# Fitting a helical minibinder to a DUF7768 domain

A surface that mixes oil and charge poses a double problem: a binder must cover its hydrocarbon without stranding its ions away from water. The site considered here, on a DUF7768 domain-containing protein from Thalassospira, sets leucines, isoleucines and phenylalanines among acidic and basic side chains, mostly on helices.

Target sequence: MNCIILETPYMYRHDDPCERLLGQLRNITYGRLAMNDCVVNHGESPYGSHLLLTQPFVLNDDEPRERELGINAGFQWHDRADYSVFYVDLGISSGMERGISNVEQKGVAAIRRNLPGWENACNETPRETLTRLGLYTDVELDAILTFSVEVNPAAALAGFK

The starting binder has 87 residues in three helices: MSRRERRRRRREEVLEEIVREFAEFSREVVSRASGSNEEVAREILRELEDAASKAILAVLIYPGFPEEALRLARAKIEELRRRLEES

Predicted starting complex, target first:
Amino acid sequence: MNCIILETPYMYRHDDPCERLLGQLRNITYGRLAMNDCVVNHGESPYGSHLLLTQPFVLNDDEPRERELGINAGFQWHDRADYSVFYVDLGISSGMERGISNVEQKGVAAIRRNLPGWENACNETPRETLTRLGLYTDVELDAILTFSVEVNPAAALAGFK
Amino acid sequence: MSRRERRRRRREEVLEEIVREFAEFSREVVSRASGSNEEVAREILRELEDAASKAILAVLIYPGFPEEALRLARAKIEELRRRLEES
Repeated sequence: MNCIILETPYMYRHDDPCERLLGQLRNITYGRLAMNDCVVNHGESPYGSHLLLTQPFVLNDDEPRERELGINAGFQWHDRADYSVFYVDLGISSGMERGISNVEQKGVAAIRRNLPGWENACNETPRETLTRLGLYTDVELDAILTFSVEVNPAAALAGFK
Repeated sequence: MSRRERRRRRREEVLEEIVREFAEFSREVVSRASGSNEEVAREILRELEDAASKAILAVLIYPGFPEEALRLARAKIEELRRRLEES
């Protein structure tokens, strides 16, 4: 069983809080399904530092110093892995570009892979993808919309007198 | 109702409660903001949005203990309320 470094997008940038959270959720869901694909369909032992080190109480990926620490910590595992796998259905994020540069510098083999069932995801909004997957209920996804309307600092600050 | 369905419904209830409590506190911050504490209130609102998004994400992707996510959300709101009151 090969030990591999899994590379998928994690952070999703968007000005709208709803789209930002939905995009983040889609990226995490994609990464977890890619990890399943590694184990179940490729007989691989995957390590996804961006999914591990970004958990609560570990590192805050929104903080630039902590993001850099997490990326560099993950790069140490490239020296120990048999190869890296990049799942590209959602494109190549800036974090993935850094992973590509690191494996090139170290001479570590890299594989580009597509996840079955995600062929059209790049032409979908995050909400459309998440709805099609059926892994979250409408109540759960609608809570994100309610959050973006009710807990919006820009709108709240506009009410300052 | 199956055990799995009860857990799903509980997650949904906790998620709705988290959003409601953060929304209520957001309105509280706005109502207490003035010229003298405006900068602190702005900082609190940004932290509130960040905390709310992280709490929502945690419930959705870490299904084990939705009640703990709610407890932590309430603790964060109380921390921010104290900072607002001290401003």

Every structure and effect below comes from computational prediction, with no binding measured. Each trial places mutations in the template, the best design so far, and is judged against it. Target residues are always labelled as such; all others belong to the binder.

## Trial 1: E12D and A41P

With the template as the baseline, E12D and A41P sharply lower predicted affinity. In helix 1, E12 hydrogen-bonds to target T137, whereas the shorter aspartate only touches target V139. A41 rests against target F160; proline loses that contact and may also distort helix 2. Either mutation could be responsible.

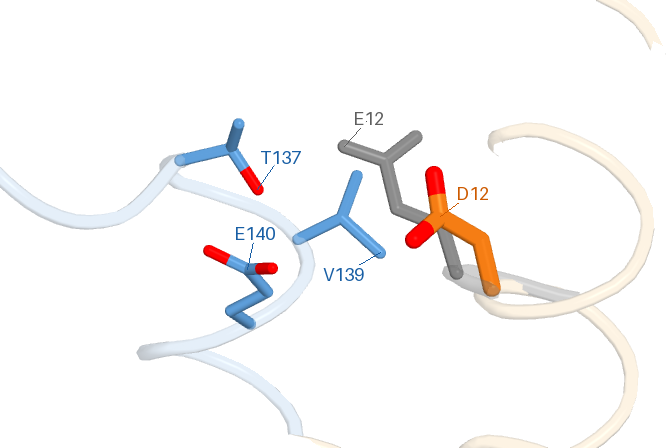
E12D beside target T137, V139 and E140, with the old side chain gray, the new one orange and target residues blue. These views use one predicted model apiece and draw its polar contacts as dashes; only those that persist from model to model count as bonds in the text.

## Trial 2: I61T and L72R

The I61T and L72R variant is predicted to associate more readily than the template. At the end of helix 2, threonine preserves isoleucine's contact with target I28 and the backbone hydrogen bond to target R32. In helix 3, arginine lies against target F57 as leucine did, now joined by E68. Polar groups may suit these positions, though the contacts change too little to settle it. Both mutations enter the template.

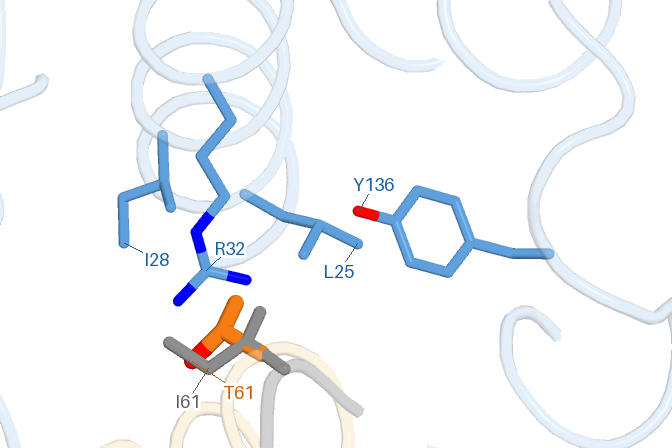
I61T with target L25, I28, R32 and Y136.

## Trial 3: A23I and S53K

The binder receives A23I and S53K, and the computed outcome is a steep decline in binding. In helix 1, isoleucine extends alanine's contact with target E150 to target T146 and V151. In helix 2, lysine replaces a barely engaged serine, meeting target L21 and forming a salt bridge with target D62. Yet V30 leaves target F160 and L45 leaves target A156, suggesting that added bulk shifts the helices.

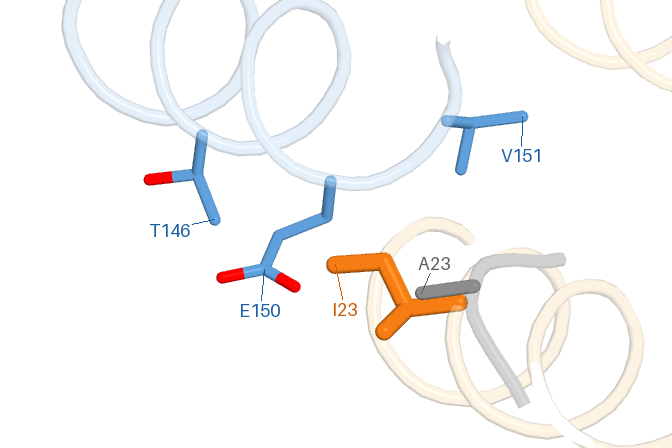
A23I with target T146, E150 and V151.

## Trial 4: R27P and E49F

R27P with E49F appears strongly detrimental to binding in the model. Proline removes the salt bridge from R27 to target E150 and probably strains helix 1. In helix 2, phenylalanine adds contact with target P17 but gives up the salt bridge from E49 to target R20. The extra nonpolar contact seems poor compensation.

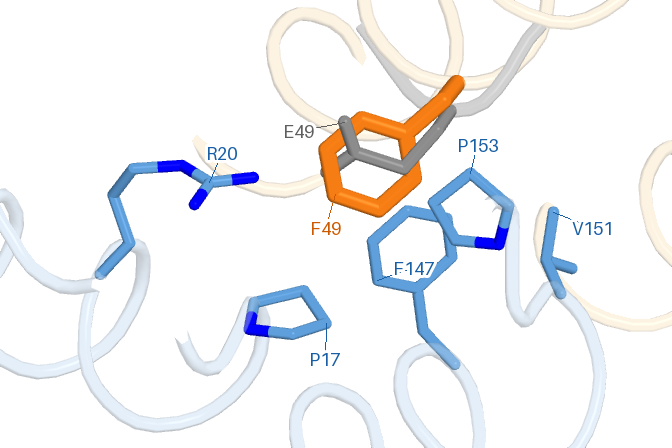
E49F with target P17, R20, F147, V151 and P153.

## Trial 5: E12A and S53K

Introducing E12A and S53K greatly reduces the binder's expected affinity. Alanine cannot hydrogen-bond to target T137 and only grazes target V139. K53 again pairs with target D62, while L57 loses target I28 and V30 loses target F160. The new ion pair is not enough to carry this combination.

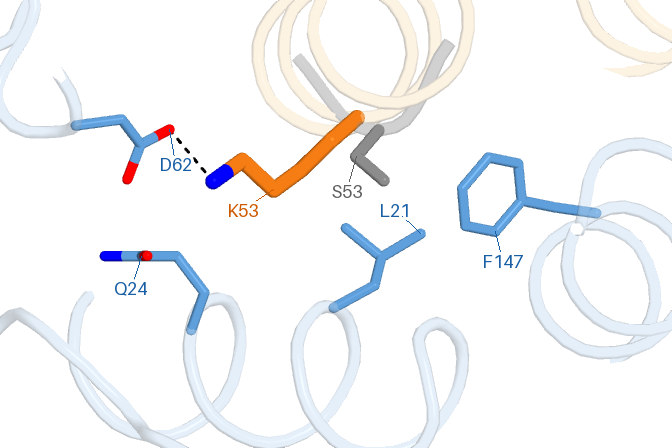
S53K with target L21, Q24, D62 and F147.

## Trial 6: E12G and A23P

Measured against the template's prediction, E12G and A23P give much lower computed affinity. Glycine abandons the contacts of E12. Proline adds target F147 and V151 to alanine's contact, but E49 loses target F147. Both replacements are poor helix formers, so helix 1 itself may suffer.

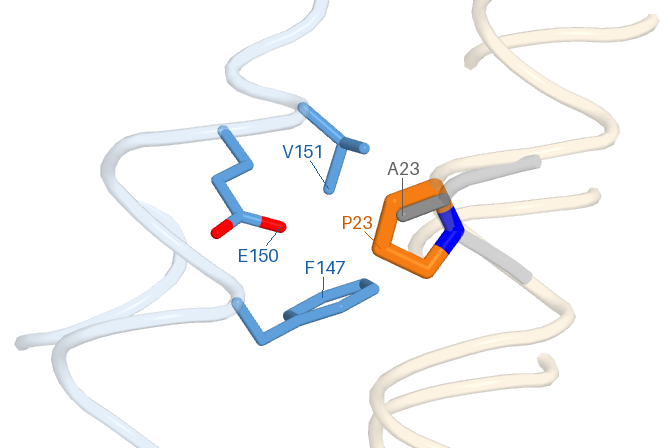
A23P with target F147, E150 and V151.

## Trial 7: V19T and R42Q

The V19T and R42Q variant is modelled as associating far less readily. V19, in helix 1, lies against target T146 and F147; threonine, similar in shape but polar, meets target A143 instead. In helix 2, glutamine retains the contact of R42 with target L157 but not target F160. Both mutations uncover aromatic surface, a plausible cost.

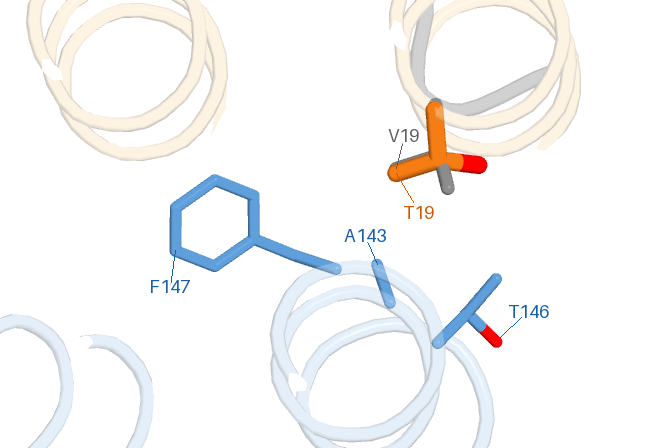
V19T with target A143, T146 and F147.

## Trial 8: F22H and L57A

The mutations are F22H and L57A, and the predicted result is a large decline in binding. Histidine keeps phenylalanine's contact between helix 1 and target V151. L57, in helix 2, nestles among target L21, Q24, L25 and I28, whereas alanine scarcely reaches target L21. Emptying this largely hydrophobic patch is the likelier cause, though it is not tested alone.

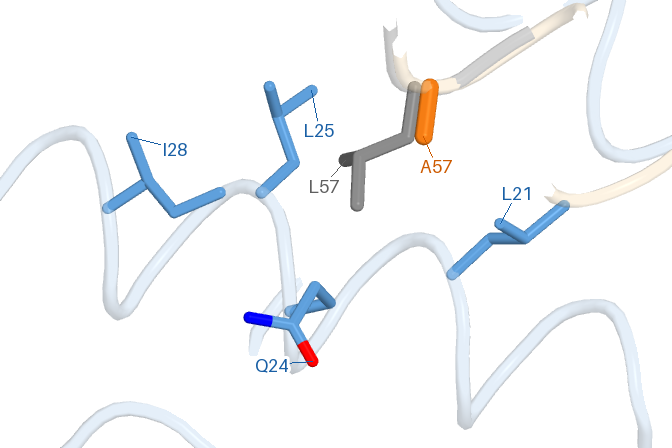
L57A with target L21, Q24, L25 and I28.

## Trial 9: A23L and T61V

A23L with T61V appears highly unfavorable for predicted binding. Valine reproduces the contacts of T61. Leucine reaches target V151 as well as target E150, and, as with isoleucine here, V30 and L45 lose target F160 and A156. The recurrence points toward crowding at position 23.

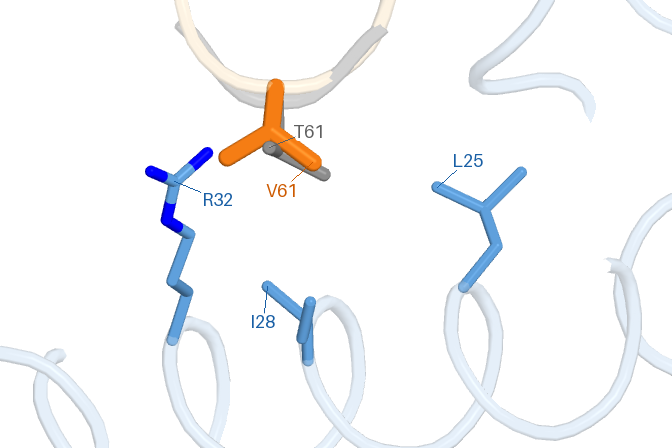
T61V with target L25, I28 and R32.

## Trial 10: E12A and R46E

Introducing E12A and R46E lowers modelled affinity. The hydrogen bond to target T137 again disappears. In helix 2, R46 only brushes target P153 and L157, and glutamate keeps a faint touch on the former. The lost bond is the more evident explanation, although charge reversal may contribute.

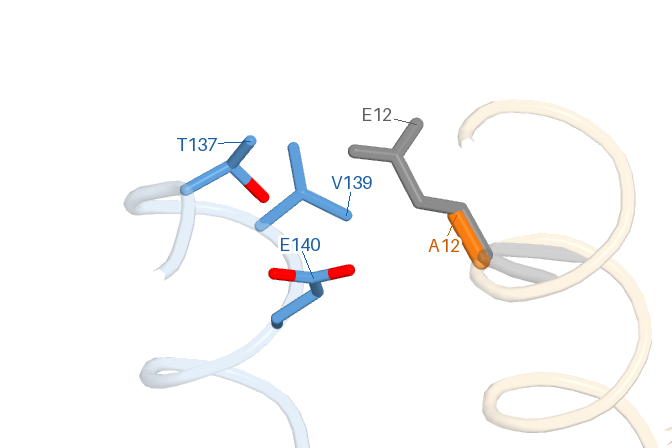
E12A with target T137, V139 and E140.

## Trial 11: S53R and R72Q

Relative to the template, S53R and R72Q markedly lower predicted affinity. Unlike serine, R53 hydrogen-bonds to target Q24 and pairs with target D62, but it also brings positive charge close to target R20. Q72 stays against target F57, while L57 loses target I28. Repulsion and displacement may outweigh the new bonds.

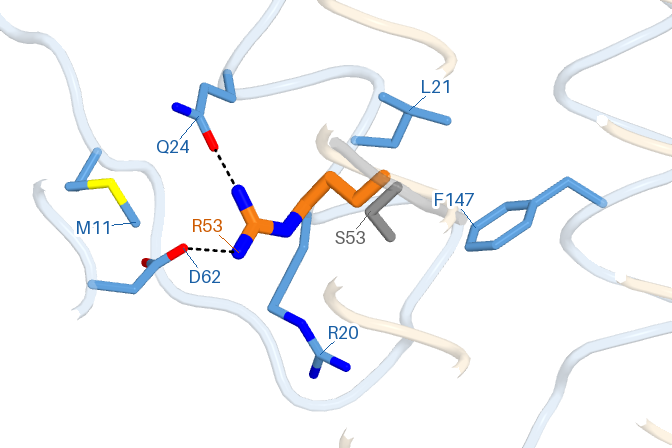
S53R with target M11, R20, L21, Q24, D62 and F147.

## Trial 12: V30F and Y62E

The V30F and Y62E variant is expected to associate less readily. In helix 1, phenylalanine meets target A156 and F160 just as valine does, and in the loop after helix 2, glutamate retains tyrosine's contact with target P56. E68 parts from target F57, but the contacts otherwise offer little explanation.

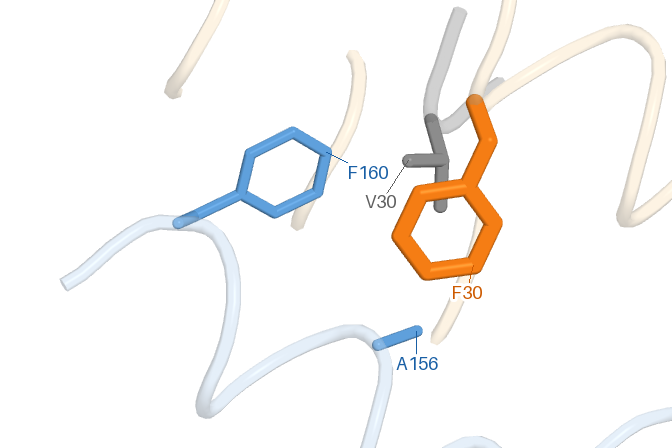
V30F with target A156 and F160.

## Trial 13: E12W and K54R

With E12W and K54R in the binder, computed binding falls steeply. Tryptophan spreads over target V139, E140 and A143 but forfeits the hydrogen bond to target T137, and L15 and V19 lose target E140 and T146. In helix 2, arginine conserves the salt bridge from K54 to target D62. Suspicion therefore falls on the bulky indole.

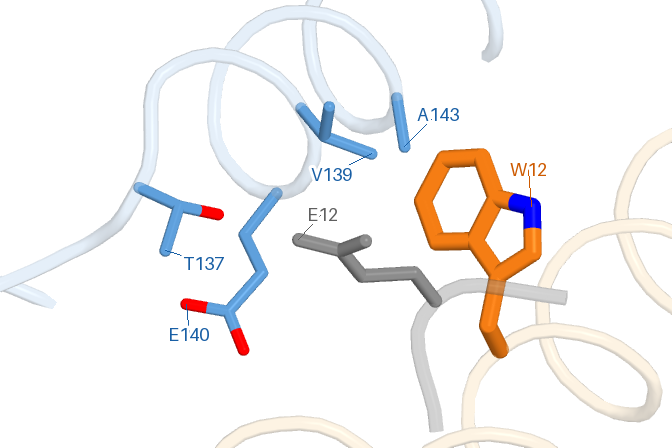
E12W with target T137, V139, E140 and A143.

## Trial 14: A52G and S53K

A52G with S53K appears beneficial to binding in the prediction. Glycine withdraws from alanine's contact with target F147, and F22 now meets that ring. V19 gains target A143 and L60 gains target Y136. K53 lies along target L21, without its earlier salt bridge. Since S53K also occurs in failed pairs, its value may depend on context: removing the neighboring methyl group could let the helices settle differently. Both mutations join the template.

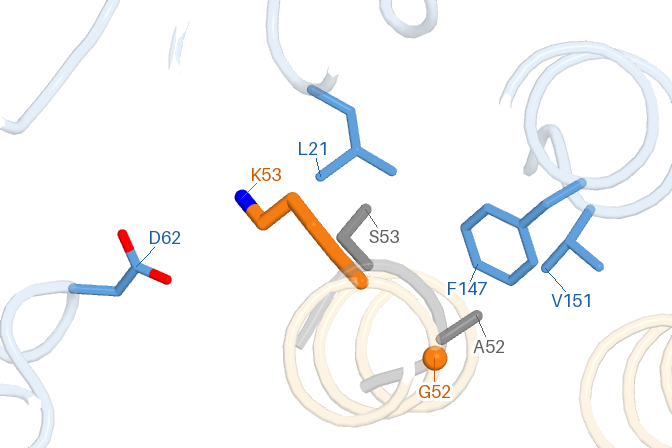
S53K and A52G with target L21, D62, F147 and V151.

## Trial 15: R46N and L60R

Introducing R46N and L60R is predicted to weaken affinity greatly. Asparagine loosens the contact of R46 with target P153. In helix 2, L60 sits among target L25, Y136, E140 and I144. Arginine gains a salt bridge to target E140 and a hydrogen bond to the backbone of target L135, but leaves target L25 and I144. These bonds probably cannot repay the lost hydrophobic burial.

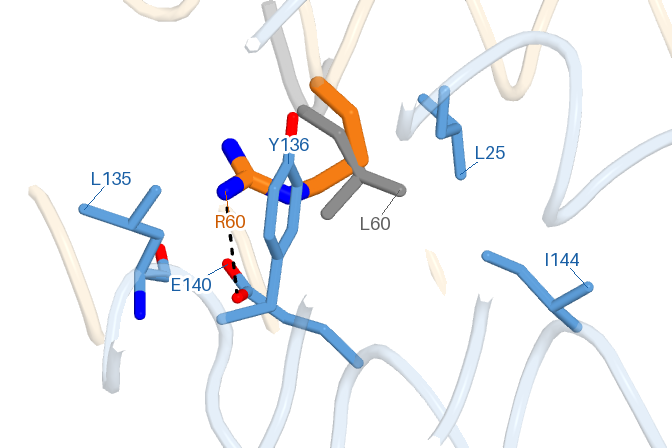
L60R with target L25, L135, Y136, E140 and I144.

## Trial 16: A23K and D50E

Taking the template as the reference, A23K and D50E lower expected affinity by a wide margin. Lysine adds a salt bridge to target E150, while glutamate in helix 2 remains, like D50, near the same charge on target D62. The contacts do not explain the loss, although no replacement of A23 has fared well.

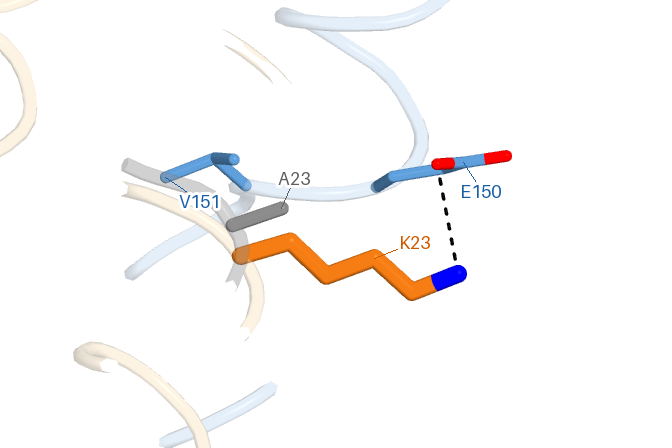
A23K with target E150 and V151.

## Trial 17: R46I and Y62H

The R46I and Y62H variant is predicted to associate about as readily as the template. Isoleucine only skims target P153, where arginine makes firmer contact. Histidine exchanges tyrosine's faint contacts with target R32 and Q55 for one with target P56. Both positions seem peripheral, and the template is unchanged.

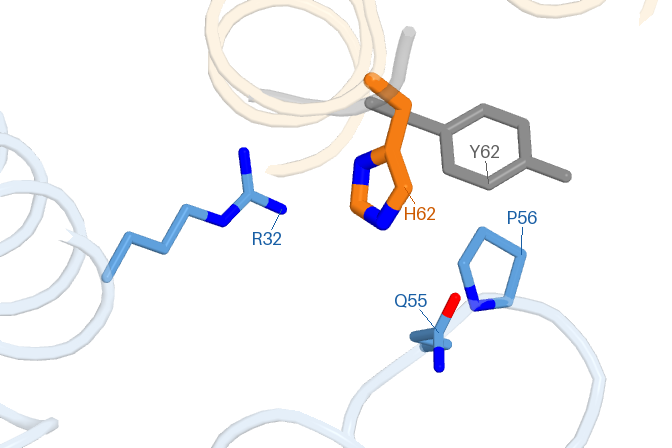
Y62H with target R32, Q55 and P56.

## What the target asks of a binder

The best design comes from trial 14 and carries A52G, S53K, I61T and L72R. It is predicted to bind better than the starting design, with a confidently modelled interface.

Final sequence: MSRRERRRRRREEVLEEIVREFAEFSREVVSRASGSNEEVAREILRELEDAGKKAILAVLTYPGFPEEALRRARAKIEELRRRLEES

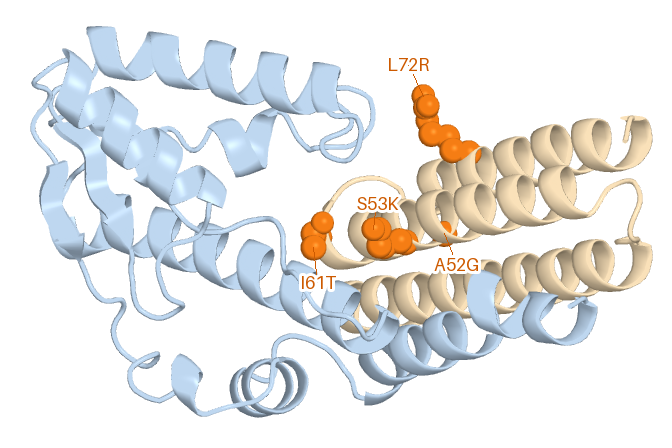
The final complex, with the target pale blue, the binder pale orange and side chains that differ from the start as orange spheres.

Because mutations come in pairs, preferences at single positions remain inferences. The predictions favor a hydrophobic center: V19 and F22 against target F147, I56 and L57 against target L21, and L60 against target L25 and I144. Around it, they favor retaining E12 for its hydrogen bond to target T137, and R27 and K54 for salt bridges to target E150 and D62. Small residues are preferred at 23 and 52, the latter as glycine beside K53. T61 and R72 together suit the edge by target I28 and F57, while positions 46 and 62 tolerate some change.

The predictions disfavor prolines within the helices, bulk at 12 or 23, and smaller or more polar residues in the hydrophobic center. A new salt bridge is no assurance of better modelled binding, particularly when nonpolar contact is surrendered to make it.